Client: The target is large ribosomal subunit protein uL30 from a Nitrososphaeria archaeon: MSEEPRCLLVVRLRGPSGTSEEIEYSLRLIRLKRSNWATLVRNEPSQLGLLRKVAPYVTWGEPDPKVLAAVLEKRAETWNGVPKEKAYEELGCRDALELATKVCSGEIDLKALWFRFKPYFRLHPPKGGLKRSIKRFYGDKGEAGYRGPAINDLVIRMV

The starting design is a 64-residue minibinder: DAEQRREYRYMIRELKKLKRRLQAAYRRVKAAGGGGEARRRLDELDDDIWFAQYTINALEKALQ

Folding the sequences together gives this model.
């Protein structure tokens, strides 16, 4: 049971319109400036507290390495346009799947990741749209808040 | 660990250089003026500057 993921995949659902300045600042601190942006945060109490504060605006859960690899390949952006293959190599990885696996396990620290990749992912709106209200929580006929592993089903429709 | 701290200092130096280049690009685009495409470029540069600084701050905190 020591195999809990070391990070969480977070997606912003609601845009800035009508959002208080305090909430926008909190969302920017976790690198989510616009709707459909995603990021990774460490799975630790301080980050979970921040997610709870902004919970009506985001959804999150435990990333599957295969889904995170797809995000890295299709949506992630390196600084200065450095080829992704070089960024993987500099992190000691052969490809996106190896990198994603090591990030999920915590073997590769998010700080090292963000040195090579911009610390946000600009995702496509979900294919087929959202199934439920963005004004209600997941599990209560909505999309917001913690959704556990189901985050991967959403994110794969957004790469 | 001394190797990790040396690598973080290297990363900070490189990110600060990147931030300066982004700030210079921002000033050039702003001075040139323009319509919606220039506005979008400025927004992208502003994001890149902010998040480069965010990453610098995280690395500096880790060195403390």
């Amino acid at each position: 049971m020591s195999e809990e993921p070391r990070c969480l995949l977070v997606v912003r659902l609601r845009g800035p319109s009508g959002t208080s300045e305090e909430i926008e600042y909190s969302l920017r601190l976790i690198r989510l400036k616009r709707s459909n942006w995603a990021t990774l945060v460490r799975n630790e109490p301080s980050q979970l507290g921040l997610l709870r504060k902004v919970a009506p605006y985001v959804t999150w859960g435990e990333p599957d390495p295969k889904v995170l690899a797809a995000v890295l390949e299709k949506r992630a952006e390196t600084w200065n346009g450095v080829p992704k293959e070089k960024a993987y190599e500099e992190l000691g990885c052969r490809d996106a799947l190896e990198l994603a696996t090591k990030v999920c396990s915590g073997e590769i620290d998010l700080k090292a990741l963000w040195f090579r990749f911009k610390p946000y992912f600009r995702l496509h709106p979900p294919k087929g749209g959202l199934k439920r209200s963005i004004k209600r929580f997941y599990g209560d006929k909505g999309e917001a808040g913690y959704r556990g592993p189901a985050i991967n089903d959403l994110v794969i429709r957004m790469v | 660990d001394a190797e990790q701290r040396r690598e973080y200092r290297y990363m900070i130096r490189e990110l600060k250089k990147l931030k300066r280049r982004l700030q210079a690009a921002y000033r050039r685009v702003k001075a040139a003026g323009g319509g919606g495409e220039a506005r979008r470029r400025l927004d992208e540069l502003d994001d890149d500057i902010w998040f480069a600084q965010y990453t610098i701050n995280a690395l500096e905190k880790a060195l403390q």

Consultant: All structures and outcomes here are computed from models of the binding interface, not measured.

Client: What does W50F do in the binder's second helix?

Consultant: It is predicted to stabilize the complex, and it becomes the best design so far. Phenylalanine rests against the target's R28, as tryptophan did. Elsewhere, binder Y8 and A58 reach target K111 and binder Y54 meets target P119, while binder E44 and D48 lose polar links to target R122 and Y120. The smaller ring may let the helices settle differently.

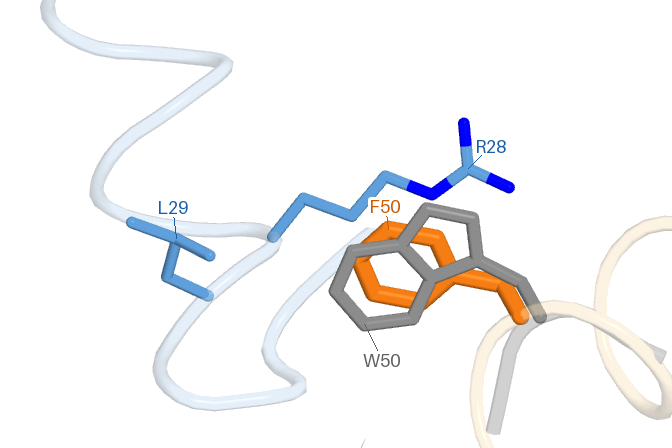
W50F beside target R28 and L29, with the old side chain gray, the new one orange and target residues blue. The close-ups each come from a single predicted structure, whose polar contacts are dashed; a bond that most other predictions lack is treated as absent in the text.

Client: With F50 in place, what about L59F, farther along that helix?

Consultant: Predicted affinity is lower, so L59 stays. Phenylalanine keeps leucine's contact with target K111 and adds F115, while binder D46 switches its salt bridge from target R28 to K33. These shifts don't clearly explain the drop.

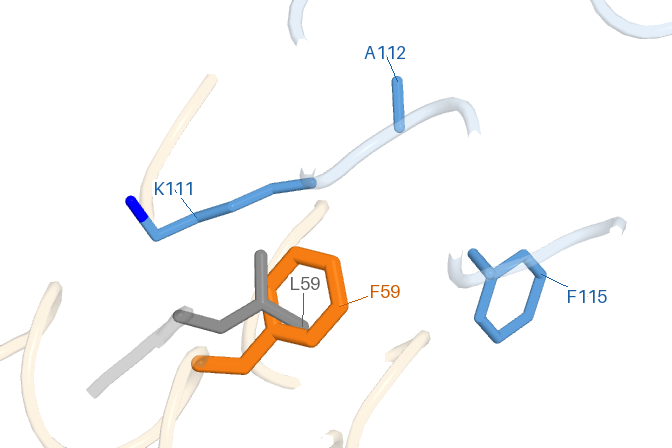
L59F with target K111, A112 and F115.

Client: And R21I, in the first helix?

Consultant: That design is far less likely to bind, by the model. Arginine donates a hydrogen bond to N80 in a target loop, whereas isoleucine makes no lasting contact. Binder Y54 and A58 also lose their packing, so the cost may reflect a wider shift than that bond alone.

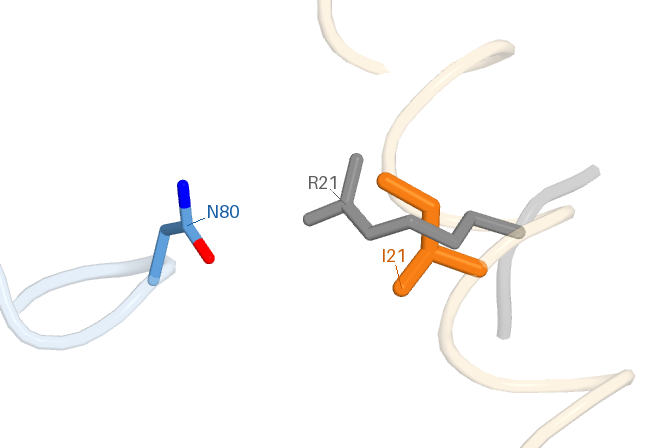
R21I near target N80.

Client: How does F50H fare?

Consultant: It underperforms the best design so far in silico. Histidine only grazes target R28, and binder D46 loses its salt bridge to that arginine. A smaller, more polar ring probably supports R28 less well than phenylalanine does.

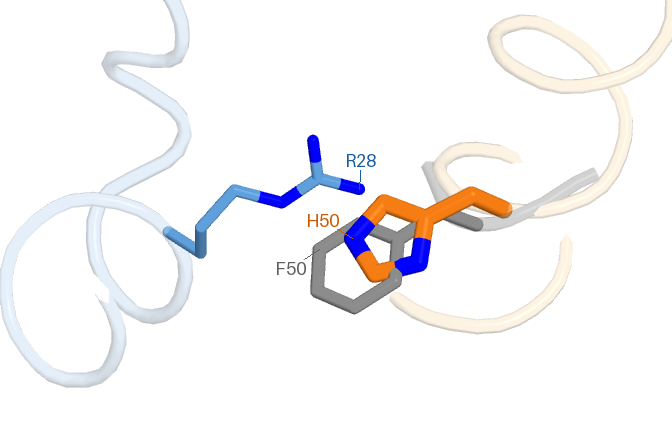
F50H beside target R28.

Client: What happens with M11E, in the first helix?

Consultant: It is predicted to destabilize the complex severely. Methionine lies against target F115, but with glutamate the model finds no reliable binding arrangement. Putting a charge against that hydrophobic ring is a plausible cause.

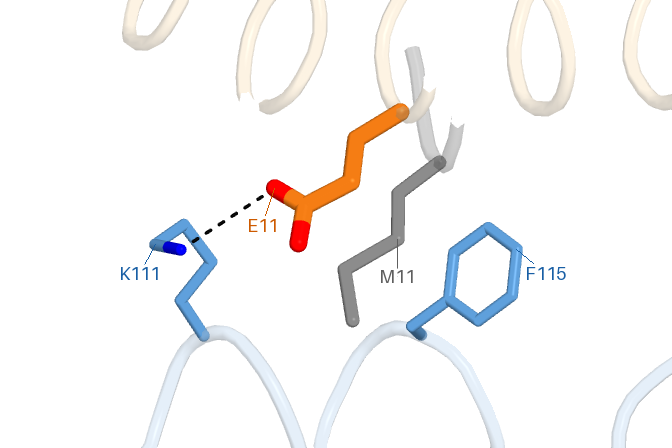
M11E with target K111 and F115.

Client: What about D48S, in the second helix?

Consultant: The design is less likely to bind, by the model. Aspartate sits against target W79 and forms a salt bridge with K118. Serine, shorter and uncharged, holds neither, and binder Y54 slips off target P119. The site seems to need the acid's reach and charge.

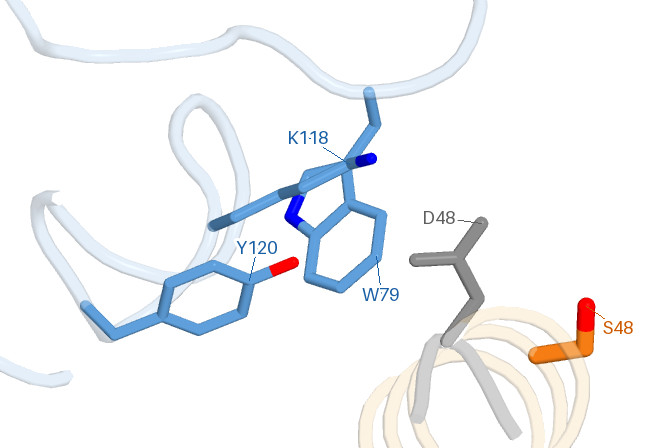
D48S with target W79, K118 and Y120.

Client: And L59W?

Consultant: Predicted affinity falls sharply. Leucine packs against target K111, whereas the tryptophan design has no dependable modelled placement. So large a ring may be hard to accommodate there, though there are no trustworthy new contacts to confirm it.

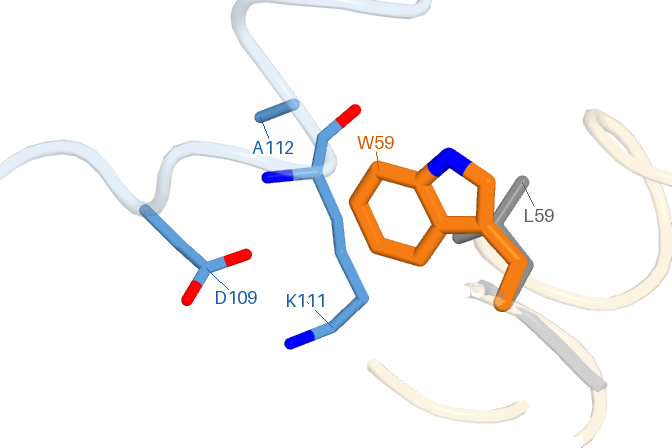
L59W laid onto the earlier design's pose, with target D109, K111 and A112.

Client: What does Y54L do, a helical turn from F50?

Consultant: It outperforms the best design so far by a wide margin in silico and takes its place. Tyrosine hydrogen-bonds to target R31 and packs against R31 and P119. Leucine gives up the hydrogen bond and P119, stays against R31 and reaches target L29. Salt bridges also appear from binder D43 to target K33 and R34, and from binder D47 to target R28. A compact hydrophobic side chain probably seats the helix better, bringing its acids toward these basic residues.

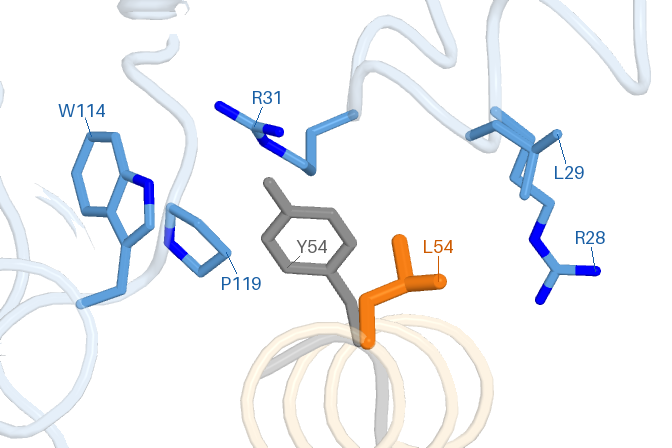
Y54L among target R28, L29, R31, W114 and P119.

Client: Building on F50 and L54, what about A2E?

Consultant: Predicted affinity is essentially unchanged, and the mutation is not kept. Position 2 lies at the start of the first helix, where neither alanine nor glutamate engages the target.

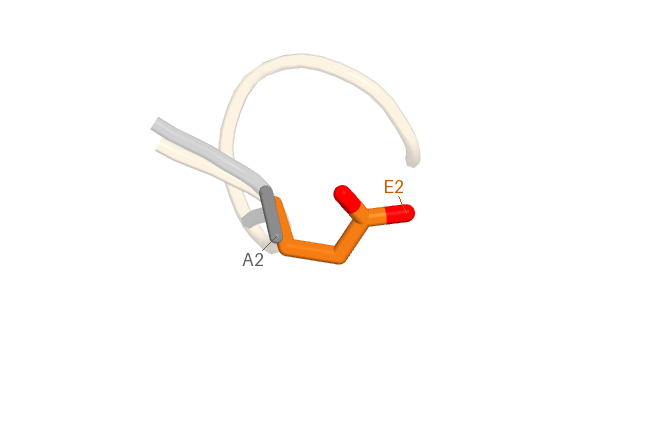
A2E, with no target residue close enough to be drawn.

Client: How about A52V, in the second helix?

Consultant: This design is more likely to bind, by the model, and is now the best so far. Alanine scarcely reaches target W79, while valine packs against it. The extra methyl groups presumably fill space beside the ring, outweighing the contact that binder T55 loses with target W114.

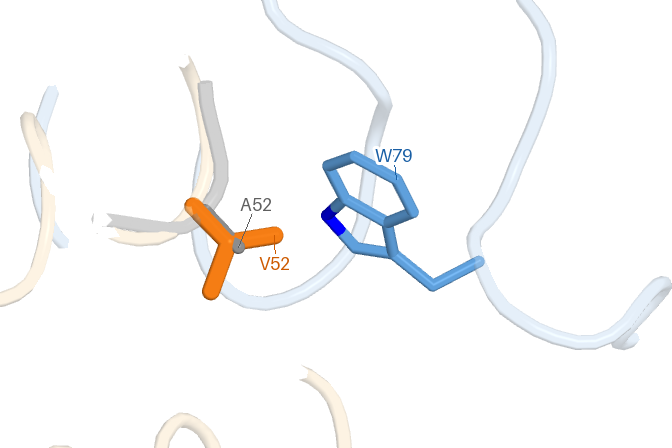
A52V beside target W79.

Client: With V52 added, what does D47N do?

Consultant: It performs about equally in silico, so D47 remains. Aspartate forms salt bridges with target R28 and K33. Asparagine loses those but hydrogen-bonds to R28 and still lies against K33, suggesting that the charge is dispensable here.

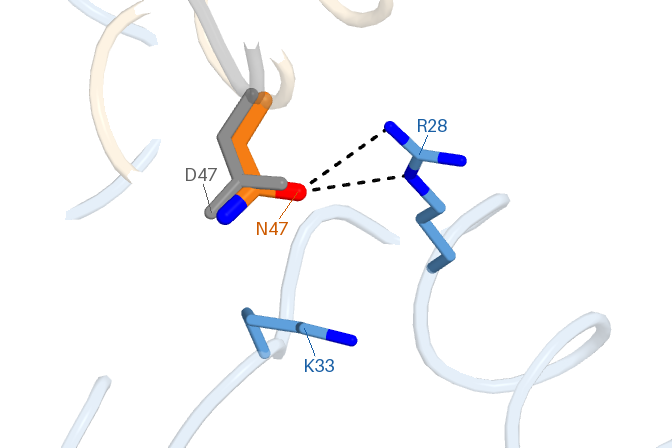
D47N with target R28 and K33.

Client: What about L59F on this background?

Consultant: This time predicted affinity hardly moves, and leucine is retained. Either side chain contacts target K111. Binder T55 regains target W114, while binder Y10 and D48 lose packing against target F115 and K118, respectively. The cost of phenylalanine seems to depend on the surrounding residues, but it helps in neither setting.

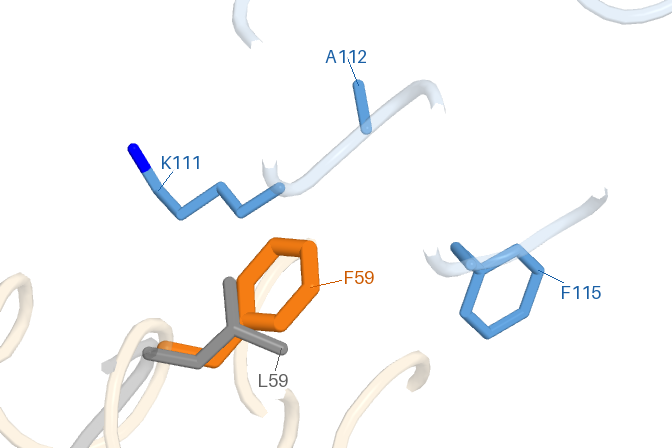
L59F on the later design, with target K111, A112 and F115.

Client: And Y10H, in the first helix?

Consultant: The model finds it about as likely to bind, and Y10 stays. Tyrosine touches target F115, while histidine has no consistent contact. That packing looks expendable, perhaps because binder M11, E14 and L15 also cover the ring.

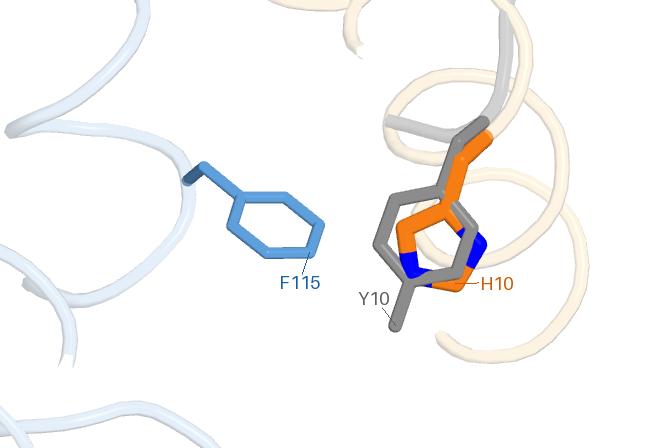
Y10H near target F115.

Client: What does R21Y do?

Consultant: The predicted stability of the complex is much the same, so arginine is kept. In this design R21 only brushes target N80, as does tyrosine. There is apparently little to lose here now, and since the background differs, the result doesn't show that isoleucine would be tolerated too.

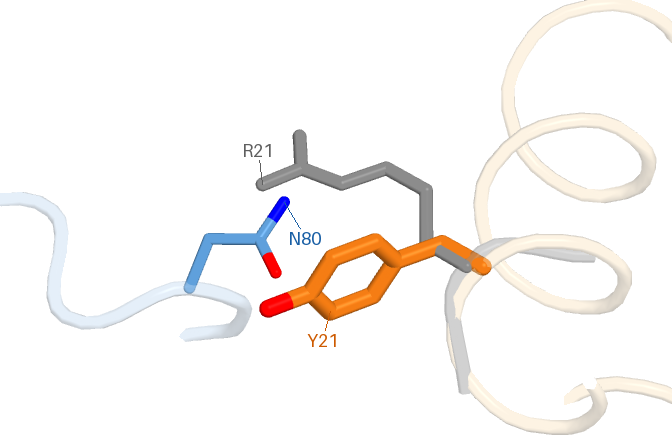
R21Y near target N80.

Client: How does F50M compare?

Consultant: It is predicted to destabilize the complex and is dropped. Methionine still lies against target R28, but binder D46 and D47 both lose their salt bridges to it. Phenylalanine's flat, rigid face may hold the arginine in position better than a flexible chain can.

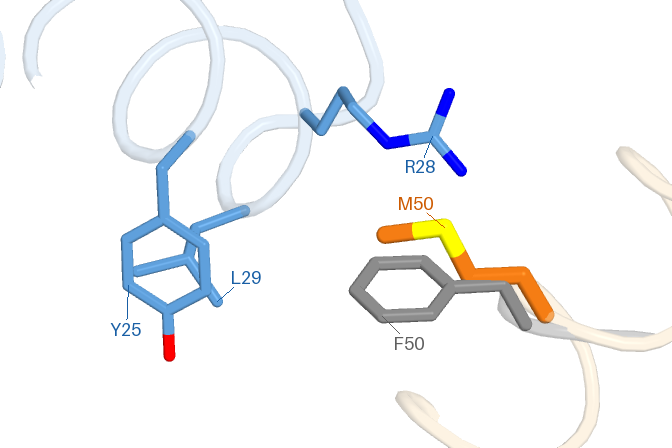
F50M with target Y25, R28 and L29.

Client: And D47Y?

Consultant: It roughly matches the best design so far in silico and is not adopted. Tyrosine gives up the salt bridges to target R28 and K33, keeps the packing on K33 and reaches W37 and Y120. Binder T55 also recovers target W114. Added packing may offset the lost charge pairing.

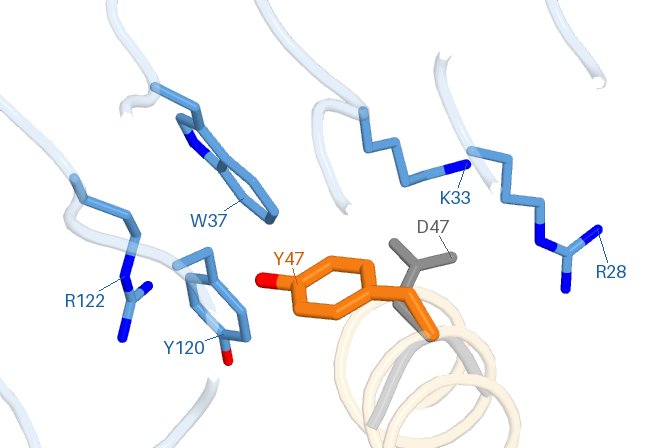
D47Y with target R28, K33, W37, Y120 and R122.

Client: Which design is best overall?

Consultant: The one with W50F+A52V+Y54L, which far outperforms the starting design in silico and has a confidently predicted interface: DAEQRREYRYMIRELKKLKRRLQAAYRRVKAAGGGGEARRRLDELDDDIFFVQLTINALEKALQ

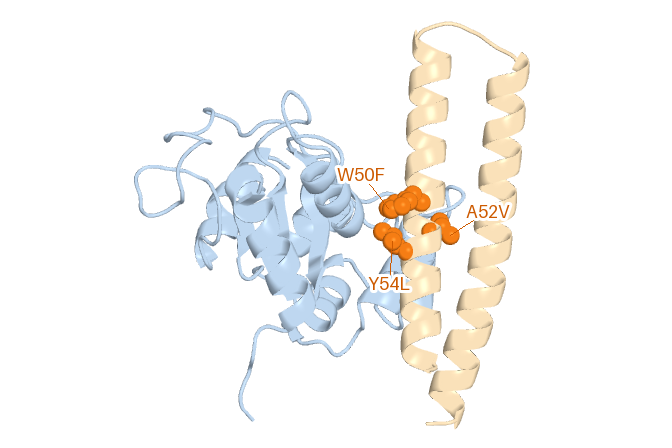
The final complex, with the target pale blue, the binder pale orange and the side chains that differ from the start as orange spheres.

Client: What does this target want from a binder?

Consultant: The predictions favor a closely fitted hydrophobic face on the second helix: phenylalanine at 50 against target R28, valine at 52 against W79, and leucine at 54 against L29 and R31. Binder F51, never varied, sits among target R31, W37, P119 and Y120. Leucine suits position 59 beside target K111, and on the first helix methionine suits position 11 against target F115.

They also favor acids facing the target's basic residues, most clearly binder D48 opposite K118. Binder D43, E44 and D46 form salt bridges too, though none is tested alone. Position 47 accepts asparagine or tyrosine, and the substitutions tried at 2 and 10 make little difference.

The mutations to avoid, by the model, are glutamate at 11, serine at 48, histidine or methionine at 50, tryptophan at 59 and, at least on the earlier background, isoleucine at 21 and phenylalanine at 59. Fit appears to matter more than size, since the predicted gains come from shrinking the side chains at 50 and 54 and modestly enlarging the one at 52.